Design review: a helical minibinder against ComEB deoxycytidylate deaminase

The feature that stands out on this site is a tryptophan: a broad, flat, greasy side chain on a target helix, with smaller greasy residues nearby. The target is ComEB deoxycytidylate deaminase, an enzyme that converts dCMP to dUMP, and the binder is an 80-residue minibinder. All structures here are models, and every effect on binding is a computed interface prediction, not a laboratory measurement.

Target sequence: MSWDSRWMDMAKLIATWSKDRSRTCGAVIVDDRNVLVSIGWNGFPRGIDDDVDARHERPAKYKWTEHAERNAIFNAAANGHPTRGCTMFLPWYPCADCARAIIQSGISAIVCTEPDWNDHIWAADFSVVKEMLEESEVSIRFYI
Starting binder sequence: QRKISEEELKQAKENVKKIIKLYDKKKEEGKLSEKEKKEAKKLIKDLFGDNSLIAKLYNDPEFKGEGLADKFLEAALELN

Predicted starting complex, target first:
Amino acid sequence: MSWDSRWMDMAKLIATWSKDRSRTCGAVIVDDRNVLVSIGWNGFPRGIDDDVDARHERPAKYKWTEHAERNAIFNAAANGHPTRGCTMFLPWYPCADCARAIIQSGISAIVCTEPDWNDHIWAADFSVVKEMLEESEVSIRFYI
Amino acid sequence: QRKISEEELKQAKENVKKIIKLYDKKKEEGKLSEKEKKEAKKLIKDLFGDNSLIAKLYNDPEFKGEGLADKFLEAALELN
Repeated sequence: MSWDSRWMDMAKLIATWSKDRSRTCGAVIVDDRNVLVSIGWNGFPRGIDDDVDARHERPAKYKWTEHAERNAIFNAAANGHPTRGCTMFLPWYPCADCARAIIQSGISAIVCTEPDWNDHIWAADFSVVKEMLEESEVSIRFYI
Repeated sequence: QRKISEEELKQAKENVKKIIKLYDKKKEEGKLSEKEKKEAKKLIKDLFGDNSLIAKLYNDPEFKGEGLADKFLEAALELN
């Protein structure tokens, strides 16, 4: 099993524990020696009751739910593990909010699934993220 | 900052071995009982639900150096 395959499979596994009713996502952070640093999946913050139906409904869910990328970054911070120079593995392409978090955390590389650059809803957001990552010199490569 | 004790790490490794045994049993016998399925899912979720523990486990030389990490992930993907 390749290193990329290992970390991407882990991201897919941990996503299955998300209670999100429409989209599940997992994130894995690894250092430059292929040592696991942190994991996260999308969901409500720790200690918040995630069995309240109203909190899973649109638009309330957008206030209650934290993203997998940000959870992985904050779990690393909470456990005292630096993320500078690490690689993040994602089975999805990050949104702009998560791209900003990835940049500010010092993560230098992303391995993720290539987005549909012609997606009629998301293409403009993906283009902004691409520009953001290029200017910040965060490398990105796509997992097939 | 949560420190992982030697006992916690030892228990995590024992739980990994239980998961691998359940995986091998499923491969040999074609299925697991409902009790065994619930046990596997709980063990897997508990290991990954503790960020400090799973990171410590994956950094352990025994876990890394014997292909145990790959076998565990393969088992977890199948049984979860």

The tryptophan is the target's W17. In the starting model the binder's I44, K45, F48 and N80 all met it, and F48 also reached the target's M10, L13, I14 and I39. Further along, binder N51, I54, Y58 and N59 faced the target's strand and loop around V35 to I39, while binder D70 paired with target R6. Each round changed several binder residues at once, starting from the best design so far.

1. The first round combined N51L and D70A. On helix 3, N51 hydrogen-bonded to target S38 and to the backbone of I39, and rested on N75; on helix 5, D70 formed a salt bridge with R6. In our computational screen, N51L/D70A was predicted to weaken binding greatly, so the starting design stayed in place. The model gave no trustworthy placement, so new contacts cannot be read. Alanine has no charge to offer R6, which may have contributed, but the two mutations cannot be separated.

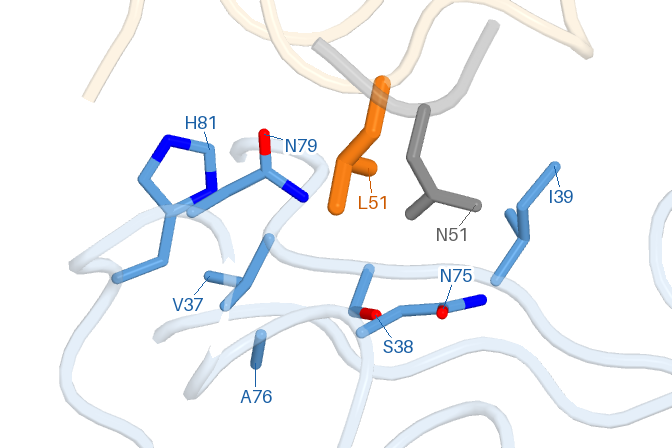
N51L near target residues S38, I39, N75 and N79, with the old side chain gray, the new one orange and the target's residues blue. In every panel, a dashed line is a polar contact in that particular model; some don't hold up in repeat predictions, and the text doesn't count them.

2. Next came Q1S, R2F and A76E. Q1, in the N-terminal loop, lay against target N79, which R2 only grazed; A76, on helix 5, just reached L13. In the Q1S/R2F/A76E variant, recognition of the target was predicted to be much poorer, and none of the three was kept. Again the binder had no reliable position. A charged glutamate beside greasy L13 is a plausible liability, though the loop mutations may share the blame.

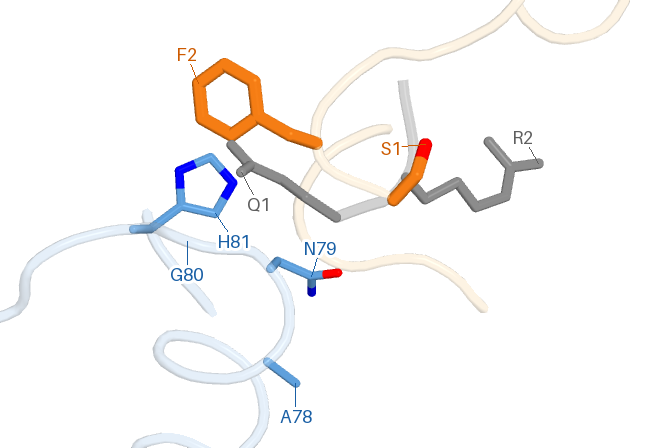
Q1S and R2F near target residues N79 and H81, laid onto the earlier design's pose.

3. This round paired F48L with I54Q. F48, on helix 2, sat among target M10, L13, I14, W17 and I39; I54, on helix 3, covered L36. For this binder, F48L/I54Q was predicted to hinder binding severely, and the best design so far did not change. No dependable interface emerged to inspect. Glutamine's polar end probably suits greasy L36 poorly, but the effect of F48L remains unresolved.

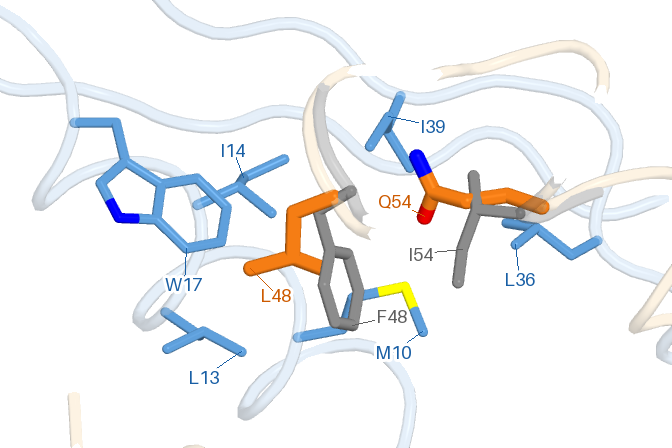
F48L and I54Q near target residues M10, L13, W17, L36 and I39, laid onto the earlier design's pose.

4. Three positions changed together: I44S, N51F and N80Y. I44 touched target W17, and N51 had the polar contacts described in round 1. N80, at the C-terminus, packed against L13 and W17 and hydrogen-bonded to T16 and W17. With I44S/N51F/N80Y, predicted binding deteriorated sharply versus the best design so far, which was retained. The modelled pose was too uncertain to give new contacts. Small, polar serine offers W17 little greasy surface, one possible factor among the three.

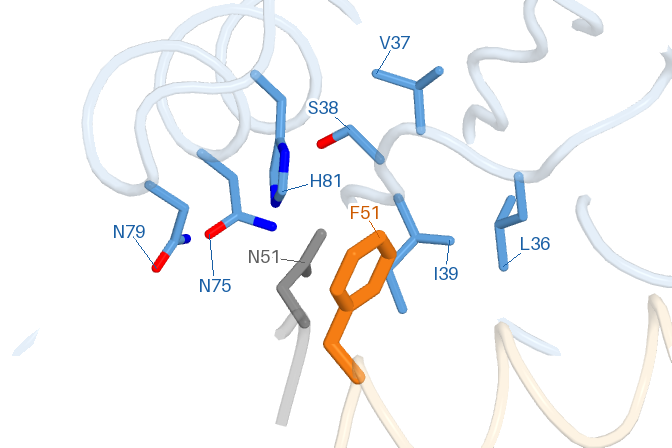
N51F near target residues V37, S38, I39, N75 and N79.

5. The mutations here were K45R, I54M and N59L. K45 lay along target W17, I54 covered L36, and N59, on helix 3, rested on V35. In our computational screen, K45R/I54M/N59L was predicted to weaken binding by a large margin, and the parent design was kept. The model could not place the binder confidently. The earlier contacts do not explain so large a drop, particularly as K45R preserves the charge and I54M stays greasy.

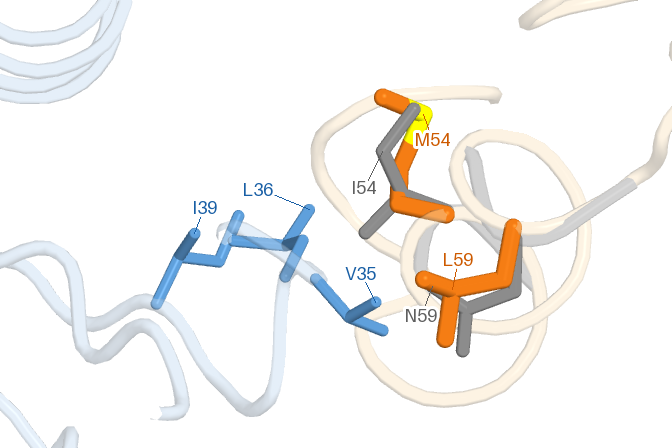
N59L and I54M near target residues V35, L36 and I39, laid onto the earlier design's pose.

6. F48W and L73R were tried together. F48 occupied the greasy patch around target L13 and W17, while L73, on helix 5, packed against R6 and M10. In the F48W/L73R variant, recognition of the target was predicted to be far poorer, so neither mutation was adopted. There was no settled interface to compare. Arginine at 73 would bring positive charge towards positively charged R6, a likely problem, but F48W was not tested separately.

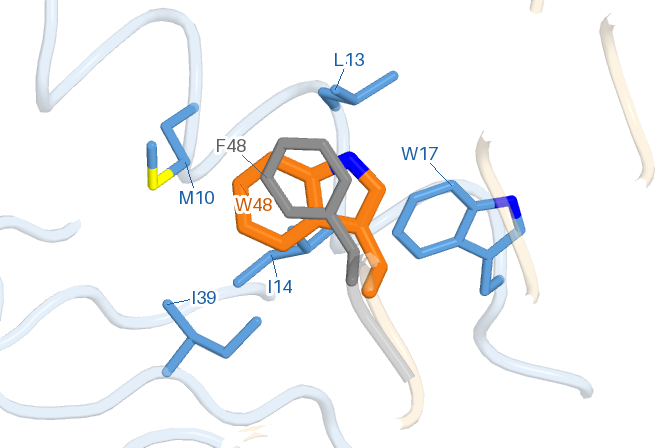
F48W near target residues M10, L13, I14, W17 and I39, laid onto the earlier design's pose.

7. N51L returned, this time with A55W. N51 still had its hydrogen bonds to target S38 and the I39 backbone; A55, on helix 3, made only slight contact with L36 and V37. For this binder, N51L/A55W was predicted to hinder binding, and the best design so far stood. Here the pose could be read, and it had shifted. L51 packed against S38, N75, N79 and H81, and W55 met V37 and H81, but I44 lost W17 and F48 lost L13 and I14. The bulk of the new tryptophan may have helped push the binder out of place.

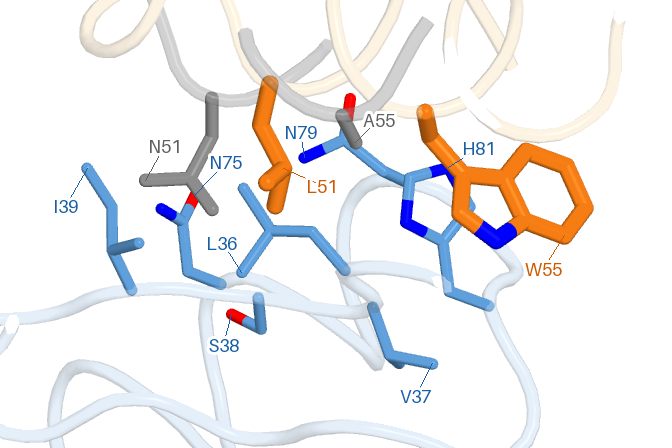
N51L and A55W near target residues V37, S38, N75, N79 and H81.

8. This round joined N51Q, A55I and Y58F. N51 and A55 began with the contacts just described, and Y58, on helix 3, packed against target W7, M10 and L36. With N51Q/A55I/Y58F, binding was predicted to improve over the best design so far, and all three mutations were carried forward. Q51 packed on I39 and hydrogen-bonded to N75, I55 covered L36, and F58 kept M10 and L36 but lost W7. K64 gained a backbone hydrogen bond to R6 and a side-chain one to the backbone of N34, although F48 lost M10 and I39. Isoleucine's larger greasy surface against L36 may have helped; the three contributions cannot be divided.

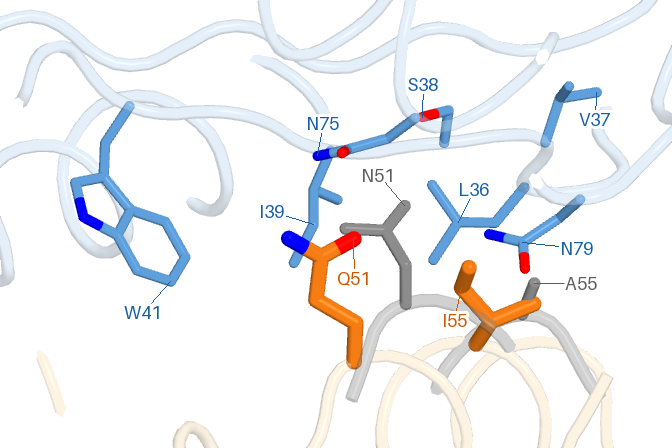
N51Q and A55I near target residues L36, S38, I39 and N75.

9. F48V and Q51W followed. F48 now touched target L13, I14 and W17, while Q51 packed on I39 and hydrogen-bonded to N75. In our computational screen, F48V/Q51W was predicted to leave binding about unchanged, and the mutations were not carried forward. V48 kept L13 and W17 but lost I14; W51 packed against I39, N75 and N79 without the hydrogen bond. The larger side chain at 51 may have offset the smaller one at 48.

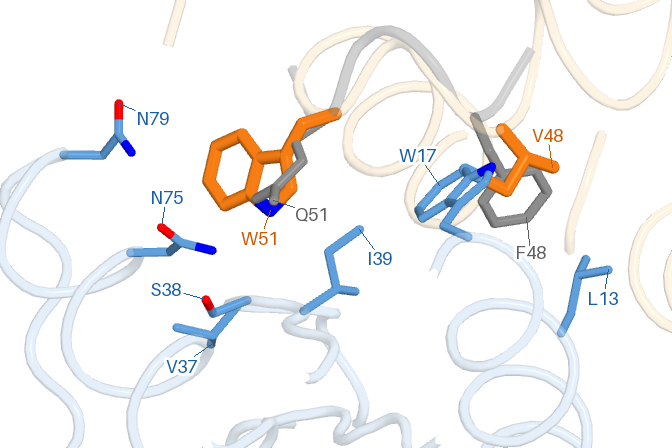
Q51W and F48V near target residues L13, W17, I39, N75 and N79.

10. The next set was L22F, I54L and K64E. L22, on helix 1, had no steady target contact, and I54 lightly touched M10, L36 and I39. K64, on helix 4, packed on target W3, with its backbone hydrogen-bonded to R6 and its side chain to the backbone of N34. In the L22F/I54L/K64E variant, recognition of the target was predicted to be better, and all three became part of the best design so far. L54 packed on L36 and I39, and E64 formed a salt bridge with R6. Opposite charges make that last change a reasonable contributor, though not an isolated one.

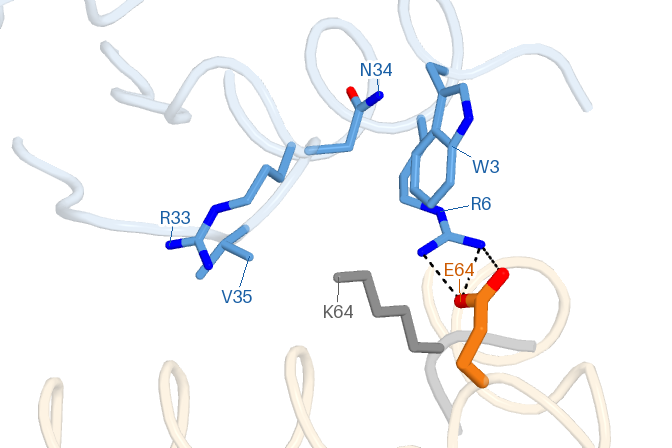
K64E near target residues W3, R6 and N34.

11. L54K, E64A and L77V were then combined. L54 packed on target L36 and I39, E64 paired with R6, and L77, on helix 5, lay against D9, K12 and L13. For this binder, L54K/E64A/L77V was predicted to hinder binding strongly, and all three were dropped. The new interface could not be modelled with confidence. A charged lysine facing greasy L36 and I39 is a likely cost, but not necessarily the only one.

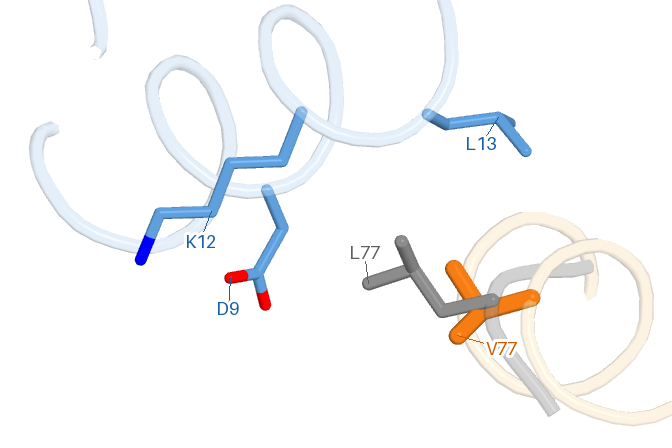
L77V near target residues D9, K12 and L13.

12. This round tested I19F, I55A and E64Y. I19, on helix 1, had no steady target contact; I55 packed on target L36 and V37, and E64 held its salt bridge with R6. With I19F/I55A/E64Y, predicted binding deteriorated heavily versus the best design so far, which stayed as it was. The pose moved, A55 only skimmed L36, and Y64 packed on W3. Tyrosine lacks the charge that had paired with R6, a plausible part of the loss.

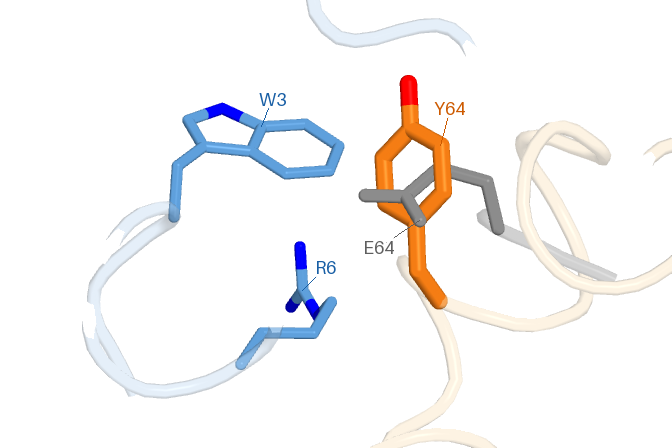
E64Y near target residues W3 and R6.

13. I19V and K45M came next. I19 still had no steady target contact, and K45 packed on target W17. In our computational screen, I19V/K45M was predicted to strengthen binding, and both mutations were carried forward. M45 kept the contact with W17, and F48 packed on I39 again. Uncharged, greasy methionine probably suits the tryptophan better than lysine, although I19V changed at the same time.

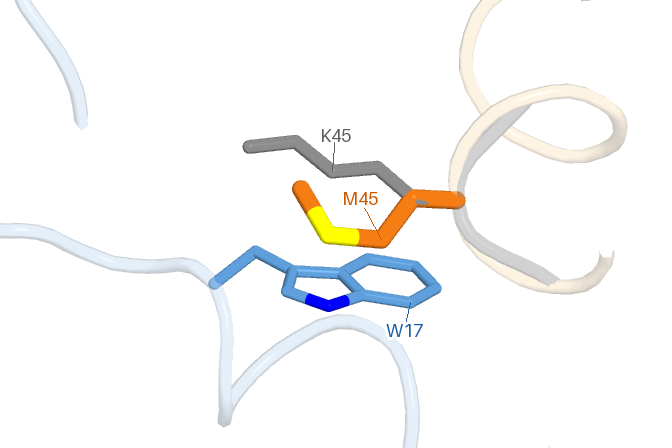
K45M near target residue W17.

14. L73S was paired with N80H. L73 packed on target R6 and M10; N80 packed on L13 and W17 and hydrogen-bonded to T16 and W17. In the L73S/N80H variant, recognition of the target was predicted to be much poorer, and the parent was retained. S73 made no steady contact, and H80 kept only T16. I44 also lost W17, and F48 lost M10 and I39. Small, polar serine probably cannot replace leucine's greasy surface, but N80H may matter too.

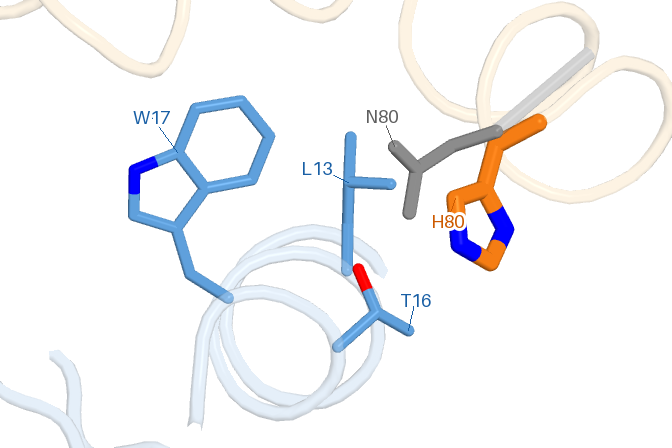
N80H near target residues L13, T16 and W17.

15. The pair here was N59Q and A76I. N59 packed on target V35 and L36 and hydrogen-bonded to the backbone of L36; A76 packed on L13. For this binder, N59Q/A76I was predicted to hinder binding badly, and neither mutation was kept. Q59 retained V35 and the hydrogen bond, and I76 still met L13, yet I44 and M45 both lost W17. Both new side chains are larger, and that added bulk may have disturbed the fit.

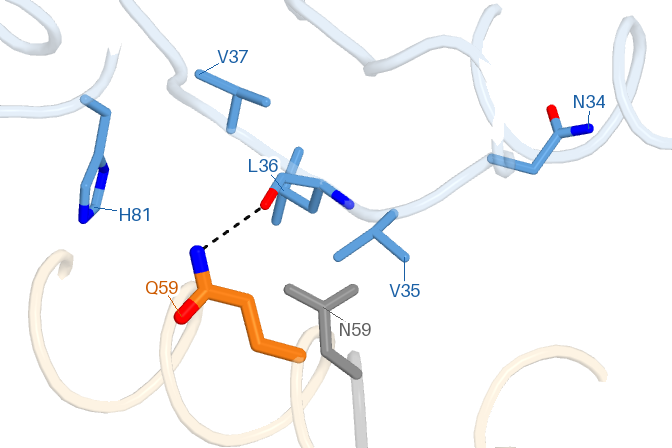
N59Q near target residues V35, L36 and V37.

16. I44F, M45V and I55M exchanged greasy residues for other greasy residues. I44 and M45 packed on target W17, and I55 on L36 and V37. With I44F/M45V/I55M, predicted binding deteriorated greatly versus the best design so far, which was left alone. No credible pose was available, and the lost contacts alone do not show which replacement did the damage.

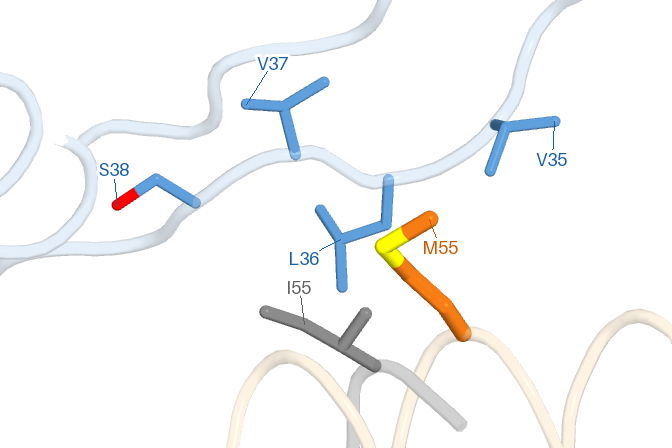
I55M near target residues V35, L36 and V37.

17. M45K, F48Y and N59L were combined. M45 packed on target W17, F48 filled the patch formed by M10, L13, I14, W17 and I39, and N59 packed on V35 and L36 while hydrogen-bonding to the L36 backbone. In our computational screen, M45K/F48Y/N59L was predicted to weaken binding substantially, and none of it was adopted. The binder's placement was again unreliable. Leucine at 59 cannot keep the side-chain hydrogen bond, a possible contributor alongside the other two.

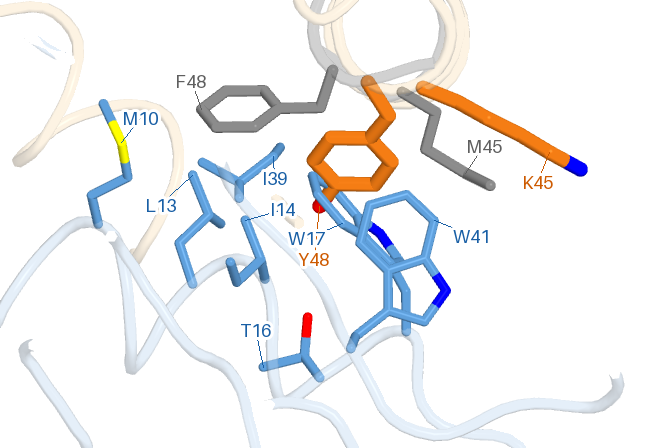
F48Y and M45K near target residues M10, L13, I14, W17 and I39, laid onto the earlier design's pose.

The best design overall was the one reached in round 13. It combines I19V, L22F, K45M, N51Q, I54L, A55I, Y58F and K64E, and is predicted to bind far better than the start.

Final binder sequence: QRKISEEELKQAKENVKKVIKFYDKKKEEGKLSEKEKKEAKKLIMDLFGDQSLLIKLFNDPEFEGEGLADKFLEAALELN

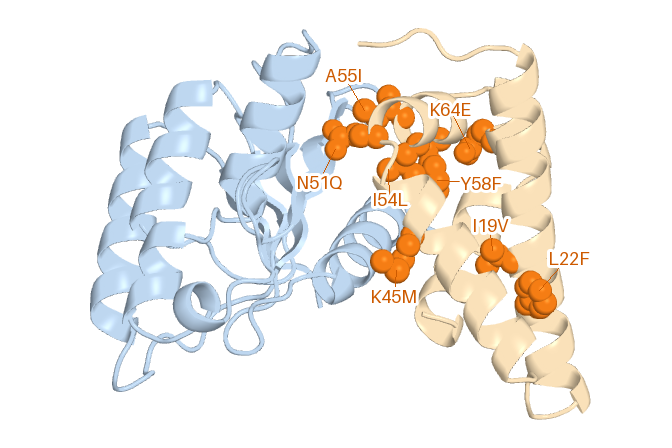
The whole final complex, with the target pale blue, the binder pale orange and the side chains that differ from the start shown as orange spheres.

What this target wants from a binder, as far as the predictions show, is a greasy cover over W17 and its neighbours. They favor isoleucine at 44, methionine at 45 and phenylalanine at 48, with leucine at 73 and 77 extending the contact along the helix. Valine at 48 was tolerated alongside Q51W, so phenylalanine is not strictly required. Around L36 and I39, they favor leucine at 54, isoleucine at 55 and phenylalanine at 58.

Polar groups belong at the edges. Glutamine at 51 hydrogen-bonds to S38 and the I39 backbone in the final model; tryptophan there held steady in one combination, while leucine and phenylalanine appeared only in weaker ones. Asparagine is favored at 59, beside the L36 backbone, and at 80, beside T16 and W17. Acidic residues at 64 and 70 suit positively charged R6.

The predictions advise against charged or polar side chains at 54, arginine or serine at 73, and the loss of the acids facing R6. They also urge caution with bulk at 55 and 76, and show that even greasy swaps near W17 can coincide with large losses. Because no mutation was tested alone, these are preferences to check one at a time, not settled rules.